# Side-chain replacements in a minibinder against a Synechococcales cupin protein

The target was a cupin type-2 domain-containing protein from Synechococcales: MISKLIGATTVSLLFLFPGPALASPDPIIEELVSVNKTLGGRTVVYPKGTPEMRVYRVTLDPGAKIPLHTHPSPVVVYLQQGTLTNIRVVDGVEVFDTIEANSGFLEGSPQEPHYIINNGTKPAISIVTFASVEGMPNMIKVD

The starting design was a 63-residue minibinder: GEVVAALYKNKSAGTVTVIVSYEDEKGEKTVLEEIKAPYERVEDPEKLAVDTGQYVKDYVARQ

Backbone model:
Amino acid sequence: MISKLIGATTVSLLFLFPGPALASPDPIIEELVSVNKTLGGRTVVYPKGTPEMRVYRVTLDPGAKIPLHTHPSPVVVYLQQGTLTNIRVVDGVEVFDTIEANSGFLEGSPQEPHYIINNGTKPAISIVTFASVEGMPNMIKVD
Amino acid sequence: GEVVAALYKNKSAGTVTVIVSYEDEKGEKTVLEEIKAPYERVEDPEKLAVDTGQYVKDYVARQ
């Protein structure tokens, strides 16, 4: 008598296992870049004007260089592939910041001239976001 | 020739390297001083590089 009630409990265990009800998949959310200081340790200021966000994919093959420049607006760079080197001159010292894949950094101080080179052996592929305004250039070349 | 300094920062590798070199008129460099440290052990890497460069410049000038 009692053993059959335990056998009915076995059926209840199958009923208590809620079956393979499929919940909606949760999103996979990975933070790629969160920065508030430039590589030189400066804060940035959003420019005044009508906002215009700009996003580019920038590919630098090995040996390619972006010449010395500044940015009038904040710039967030996420490096998807390869390696980049950012170079600044600080009090006569060349400062080489190595940027590895799956990381990012902030630029966008007019007081921070820099250049970027791919010293690696593979293409460097970046997603570059400008927090800009209508009519403002993305970069200003420095002679 | 002159004494030149360079700072290499690699936050993901966790390293800071300061190299101070003598650069001759042909552009060939001879290392005079090298400092390697974990990134977290150096409070102000850019100041370290500037100060090290100046120290070596002053030392060389006395020779």
């Amino acid at each position: 008598m009692i053993s059959k009630l335990i056998g009915a409990t076995t059926v209840s265990l199958l009923f208590l296992f809620p079956g393979p009800a499929l919940a909606s998949p949760d999103p996979i959310i990975e933070e790629l870049v969160s920065v508030n200081k430039t590589l030189g340790g400066r804060t940035v200021v959003y420019p005044k004007g009508t906002p215009e966000m700009r996003v580019y994919r920038v590919t630098l093959d090995p040996g390619a260089k972006i010449p010395l420049h500044t940015h009038p607006s904040p710039v967030v760079v996420y490096l998807q592939q390869g390696t980049l080197t950012n170079i600044r001159v600080v009090d006569g010292v060349e400062v080489f910041d190595t940027i590895e894949a799956n990381s990012g950094f902030l630029e966008g101080s007019p007081q921070e001239p820099h250049y970027i080179i791919n010293n690696g052996t593979k293409p460097a592929i970046s997603i570059v976001t400008f927090a800009s305004v209508e009519g403002m250039p993305n970069m200003i070349k420095v002679d | 020739g002159e004494v030149v300094a360079a700072l290499y920062k690699n936050k993901s590798a966790g390293t800071v390297t300061v190299i101070v070199s003598y650069e001759d008129e042909k552009g060939e460099k001879t290392v005079l001083e090298e400092i390697k440290a974990p990134y977290e052990r150096v409070e102000d890497p850019e100041k370290l590089a500037v100060d090290t460069g100046q120290y070596v410049k002053d030392y060389v000038a006395r020779q």

The site centred on the target strand running from V93 to T98. The binder's first strand paired with it through backbone hydrogen bonds from L7 and K9, while its helix brought E46 and V50 against target R88, D91 and V93. All structures and outcomes here reflect computational predictions, not laboratory measurements. Each candidate was built on and compared with the current lead, initially the starting design.

## A5L/K9T

A5L/K9T in the binder produced much looser predicted binding than the starting design. Binder A5 had rested against target V93, and K9 had formed a salt bridge with target D97. The candidate could not be placed reliably on the target. Crowding by leucine or loss of lysine's contacts may have contributed, but the effects could not be separated.

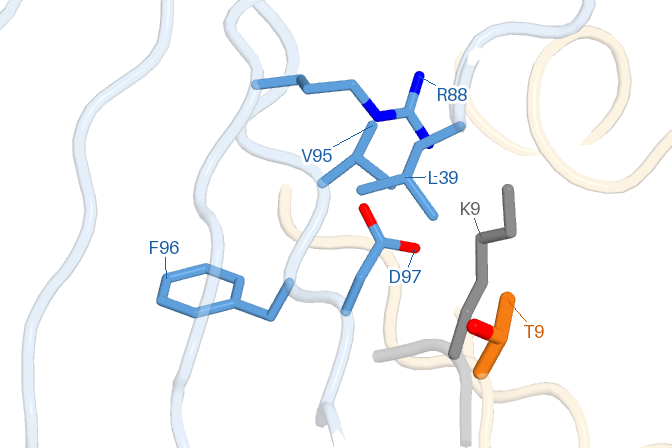
The K9T site, with the old side chain in gray, the new one in orange, and target residues including R88, V95 and D97 in blue. In every panel, a dashed line is a polar contact in that particular model; the discussion ignores those that don't recur across predictions.

## L7F

L7F was predicted to render the binder far less potent at binding the target. In the middle of the paired strand, binder L7 had lain against target V95 while its backbone bonded to E94 and F96. No dependable arrangement emerged with phenylalanine. Although also hydrophobic, its larger, rigid ring may not fit where the strands must approach closely.

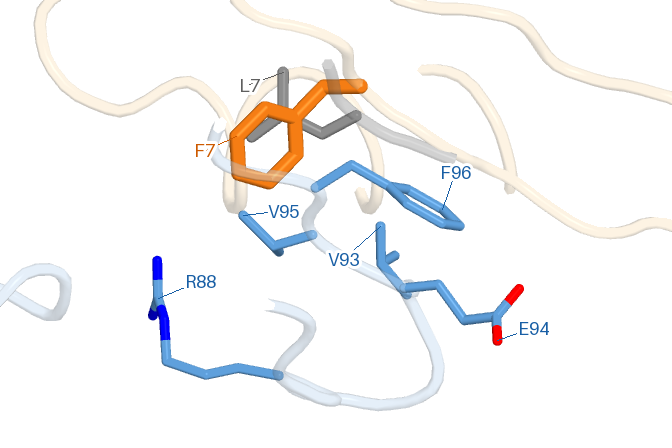
L7F overlaid on the current lead's pose, beside target R88 and V93 to F96.

## A5W/K9Y

Predicted affinity following A5W/K9Y turned out much lower. Aromatic rings replaced both the methyl group beside target V93 and the flexible lysine that had reached target V95 and D97. The binding mode was uncertain, so excess bulk along the binder strand was only a possible explanation, attributable to neither replacement individually.

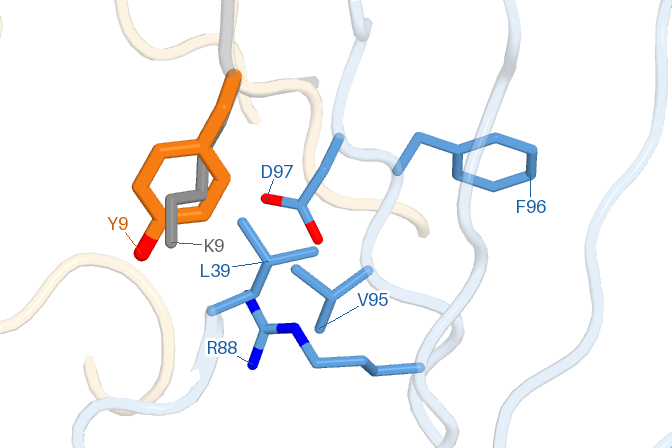
K9Y with target L39, R88 and V95 to D97.

## A6H/K9H

Once A6H/K9H was introduced, the modelled interaction weakened. Binder A6 had made a nonpolar contact with target F96, and K9 had paired with target D97. Histidine is more polar than alanine and, being mostly uncharged at neutral pH, a poor substitute for lysine in a salt bridge. No trustworthy geometry was available to check either idea, and the starting design remained the current lead.

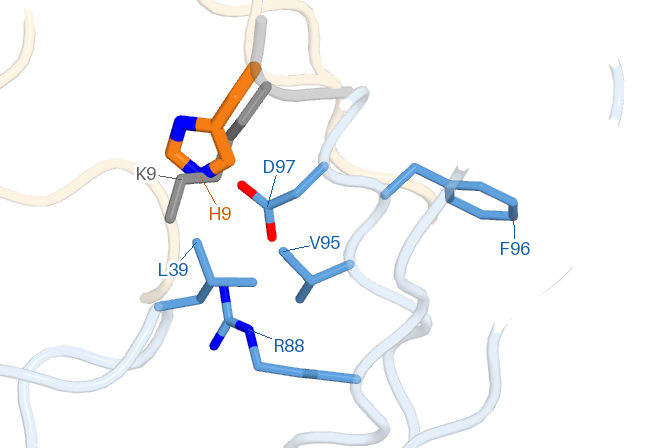
K9H near target R88, V95, F96 and D97.

## Y8F

Owing to Y8F, the predicted complex strengthened greatly. Binder residue 8, on the first strand, lay against target F96 both before and after losing its hydroxyl. The helix contacts shifted: binder E46, A49 and T52 gained contacts with target G40, V90 and V93, respectively, while V50 left V93. A wholly nonpolar ring may have suited F96 better and let the binder settle differently. This candidate became the current lead.

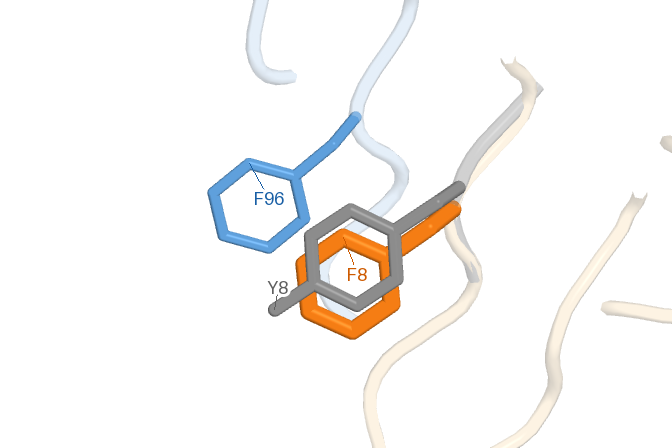
Y8F beside target F96.

## F8H

The effect of F8H, relative to the current lead, was to reduce predicted binding. Histidine still met target F96, but the recently gained helix contacts with target G40, V90 and V93 disappeared. Together with the tyrosine comparison, this suggested that a ring alone was insufficient and that binder position 8 favored one without polar groups.

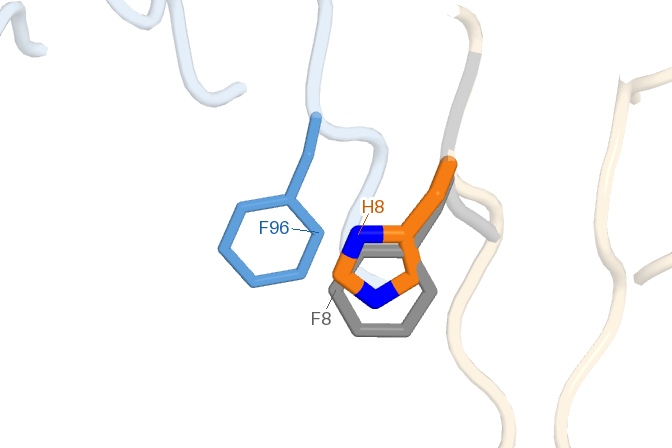
F8H beside target F96.

## L7F/K9M

L7F/K9M produced much looser computed binding than the current lead. Binder L7 and K9 had both hydrogen-bonded to the target strand, and methionine removed the charge facing target D97. No convincing bound structure resulted. Because L7F had already been strongly unfavorable alone, this candidate said little about methionine at position 9.

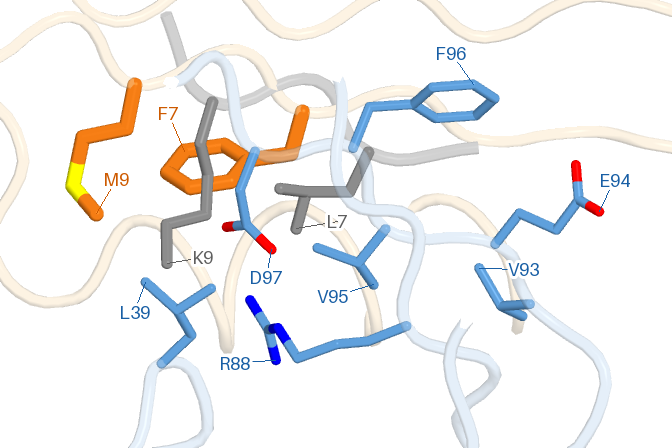
L7F/K9M opposite target R88 and V93 to D97.

## E46K/G53P

E46K/G53P was expected to leave the binder far less potent than the current lead. In the binder helix, E46 had touched target G40 and formed a salt bridge with R88, whereas G53 had only grazed target D91 and V93. The candidate's placement was unresolved. Lysine could have repelled R88, and proline, which lacks a backbone amide hydrogen, could have disrupted the helix.

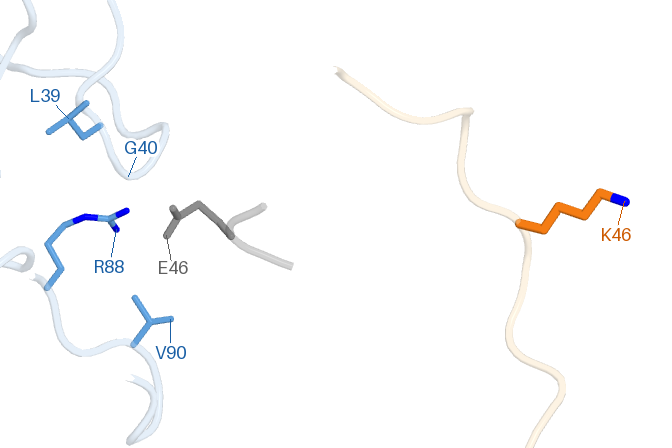
E46K superimposed on the current lead's pose, with target L39, G40, R88 and V90.

## F8Y/E46L

Computed affinity following F8Y/E46L turned out much lower. Binder L46 lay against target V90 and V93, giving up glutamate's contacts with R88 and G40, while Y8 stayed on target F96. Binder A49 moved from target V90 to V93, and K29 gained a salt bridge with target E94. Binder K9 and N10 lost their packing against target D97 and T98, respectively.

The new contacts evidently did not compensate. However, F8Y reversed a large earlier gain, so the cost of E46L itself remained unknown.

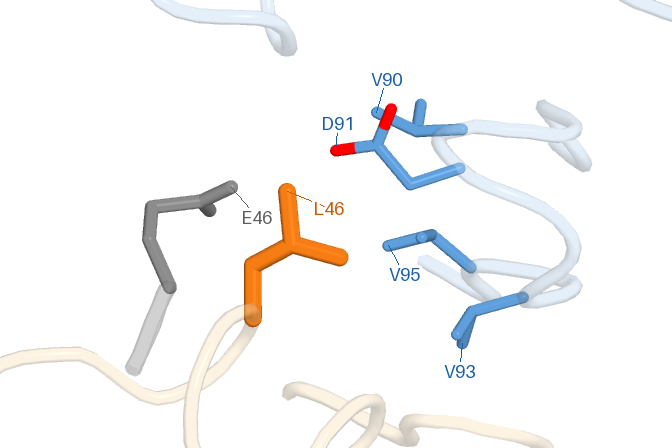
E46L with target V90, D91, V93 and V95, the earlier binder overlaid on the new pose.

## E46K/A49V

Once E46K/A49V was introduced, the predicted interaction weakened sharply. Binder E46 had complemented target R88, and A49, about a helical turn away, had fitted against target V90. No reliable complex was obtained. Charge reversal was again a plausible cause, although branched valine is also bulkier than alanine and less suited to a helix.

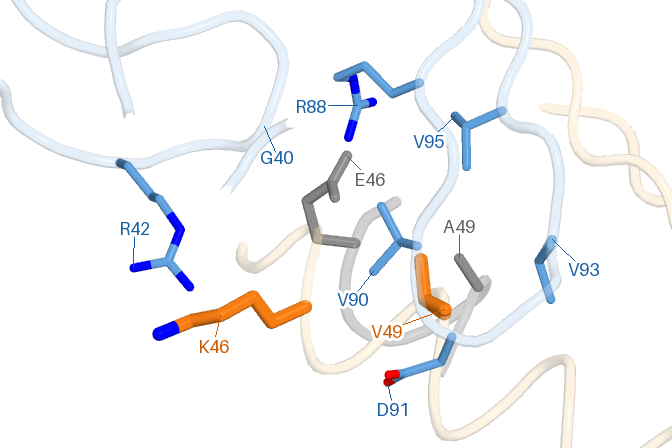
E46K/A49V among target residues including G40, R42, R88 and V90.

## N10Q

With N10Q, the modelled complex stayed about as strong as before. Binder N10, at the end of the paired segment, had rested on target T98, which the longer glutamine only brushed. That packing therefore appeared to contribute little, at least when an amide side chain was retained. The replacement was not carried forward.

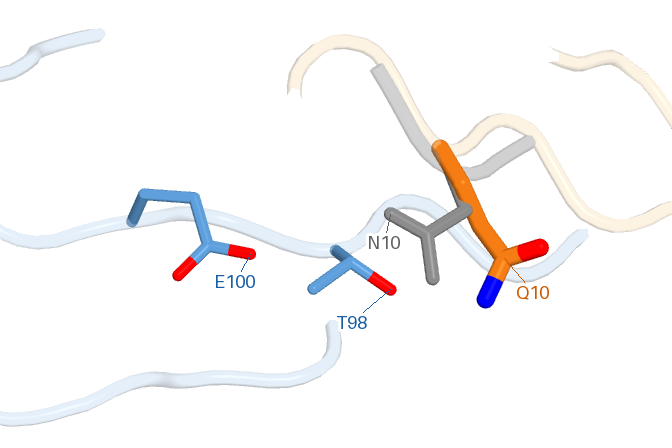
N10Q near target T98 and E100.

## A5Y/A49M

The effect of A5Y/A49M was to reduce predicted binding greatly. Binder A5 had contacted target V93 and made a backbone hydrogen bond with E94, while binder A49 had faced target V90. Either alanine may have occupied a space too tight for a large side chain, but the candidate's geometry was too uncertain to confirm this.

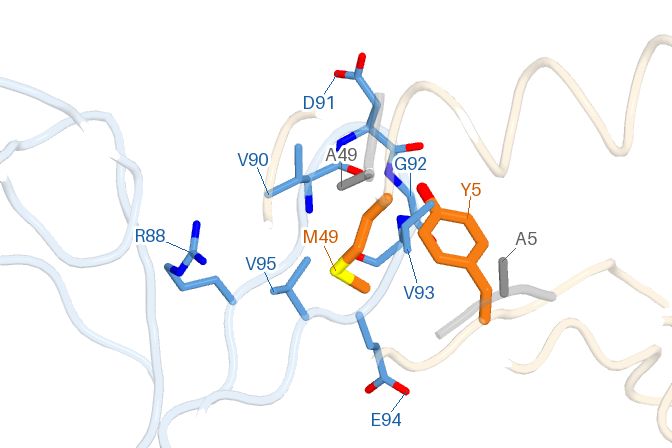
A5Y/A49M placed on the current lead's pose, with target R88 and V90 to V95.

## K9G

K9G produced much looser predicted binding than the current lead. Binder K9 had made backbone hydrogen bonds with target F96 and T98 as well as its salt bridge with D97; glycine kept only a marginal contact with F96. Binder N10 and S12 also lost their packing on target T98 and E100. Glycine's flexibility and lack of a side chain probably let this end of the strand pairing fray.

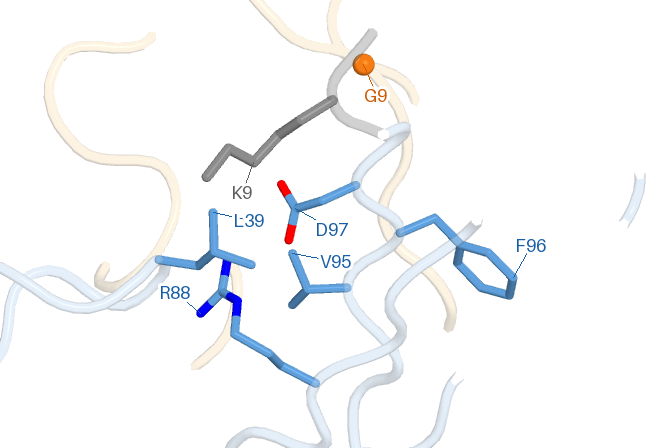
K9G with target L39, R88 and V95 to D97.

## K9I

K9I was predicted to render the binder more potent than the current lead. Isoleucine preserved the backbone bonds to target F96 and T98 and the packing against D97. The salt bridge was gone, but so was the positive charge near target R88, and binder N10 gained a hydrogen bond to target E100.

Set beside glycine, this suggested that support for the strand mattered more than charge, since β-branched isoleucine favors an extended backbone. Threonine is also β-branched, but it is more polar and was tested only alongside A5L. The current lead now carried Y8F/K9I.

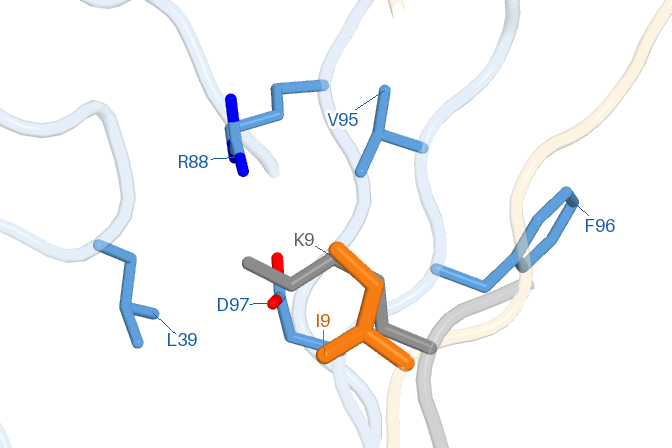
K9I near target L39, R88, V95, F96 and D97.

## A49M

Predicted affinity following A49M turned out much lower. Binder A49 had placed just a methyl group against target V90, and with methionine no well-defined complex emerged. Tested alone this time, the replacement was sufficient for a large loss, plausibly because the helix passed too close to the target to admit a long side chain. Alanine was retained.

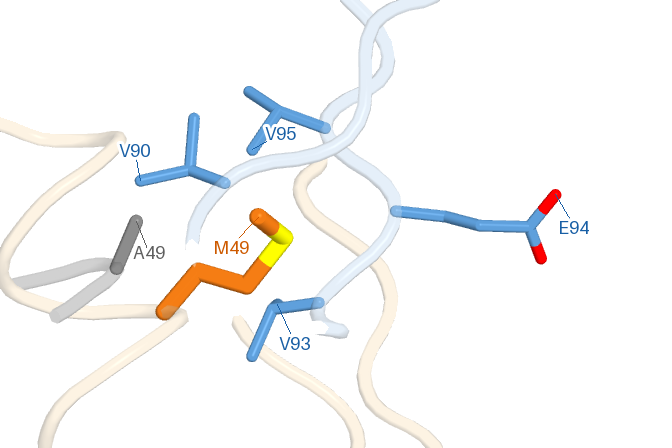
A49M overlaid on the current lead's pose, beside target V90 and V93 to V95.

## G53F/R62A

Once G53F/R62A was introduced, the modelled interaction strengthened. Where binder G53 had scarcely reached target D91 and V93, phenylalanine lay against G92 and V93. Binder V50 gained contact with target D91, while E46, A49 and T52 lost their packing on target G40, V90 and V93. Residue 62, further along the binder helix, had no persistent target contact in either form.

The ring may have filled open space, and replacing glycine may have steadied the helix, although an indirect contribution from R62A could not be excluded. Both replacements were kept.

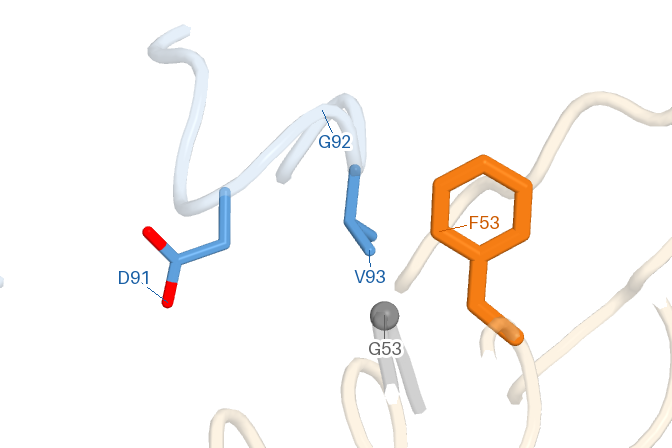
G53F with target D91, G92 and V93.

## Y8F/K9I/G53F/R62A

The best design overall combined Y8F/K9I/G53F/R62A. It had a confidently modelled interface and was predicted to bind far better than the starting design.

Its sequence was: GEVVAALFINKSAGTVTVIVSYEDEKGEKTVLEEIKAPYERVEDPEKLAVDTFQYVKDYVAAQ

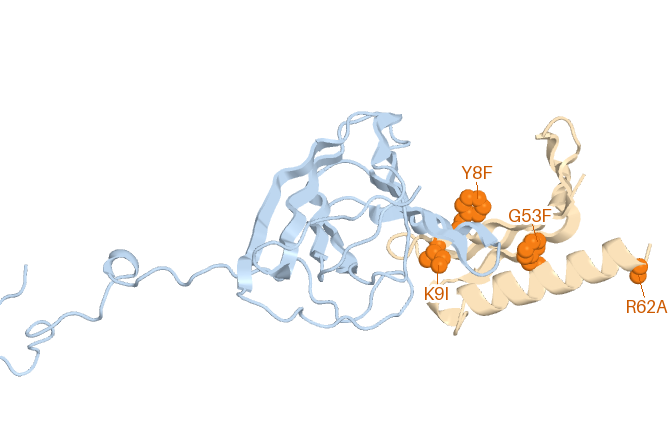
The whole complex, with the target in pale blue, the binder in pale orange and the side chains changed by Y8F/K9I/G53F/R62A as orange spheres.

## What the predictions favored

The predictions favored a binder strand whose backbone at positions 5, 7 and 9 paired with target E94, F96 and T98. Its preferred side chains were nonpolar: leucine at 7 against target V95, phenylalanine at 8 against target F96, and strand-forming isoleucine at 9. Alanine remained at 5 and 6, although alternatives were tested only in double replacements. Position 10 accepted asparagine or glutamine near target T98.

On the binder helix, the favored arrangement had an acidic residue at 46 facing target R88, small alanine at 49, valine at 50 against target D91, and phenylalanine at 53, introduced together with R62A, over target G92 and V93.

The clearest choices to avoid were phenylalanine at 7, a ring bearing polar groups at 8, glycine at 9 and methionine at 49. Bulk at 5, loss of the negative charge at 46 and proline at 53 also accompanied large predicted losses, but none was tested alone.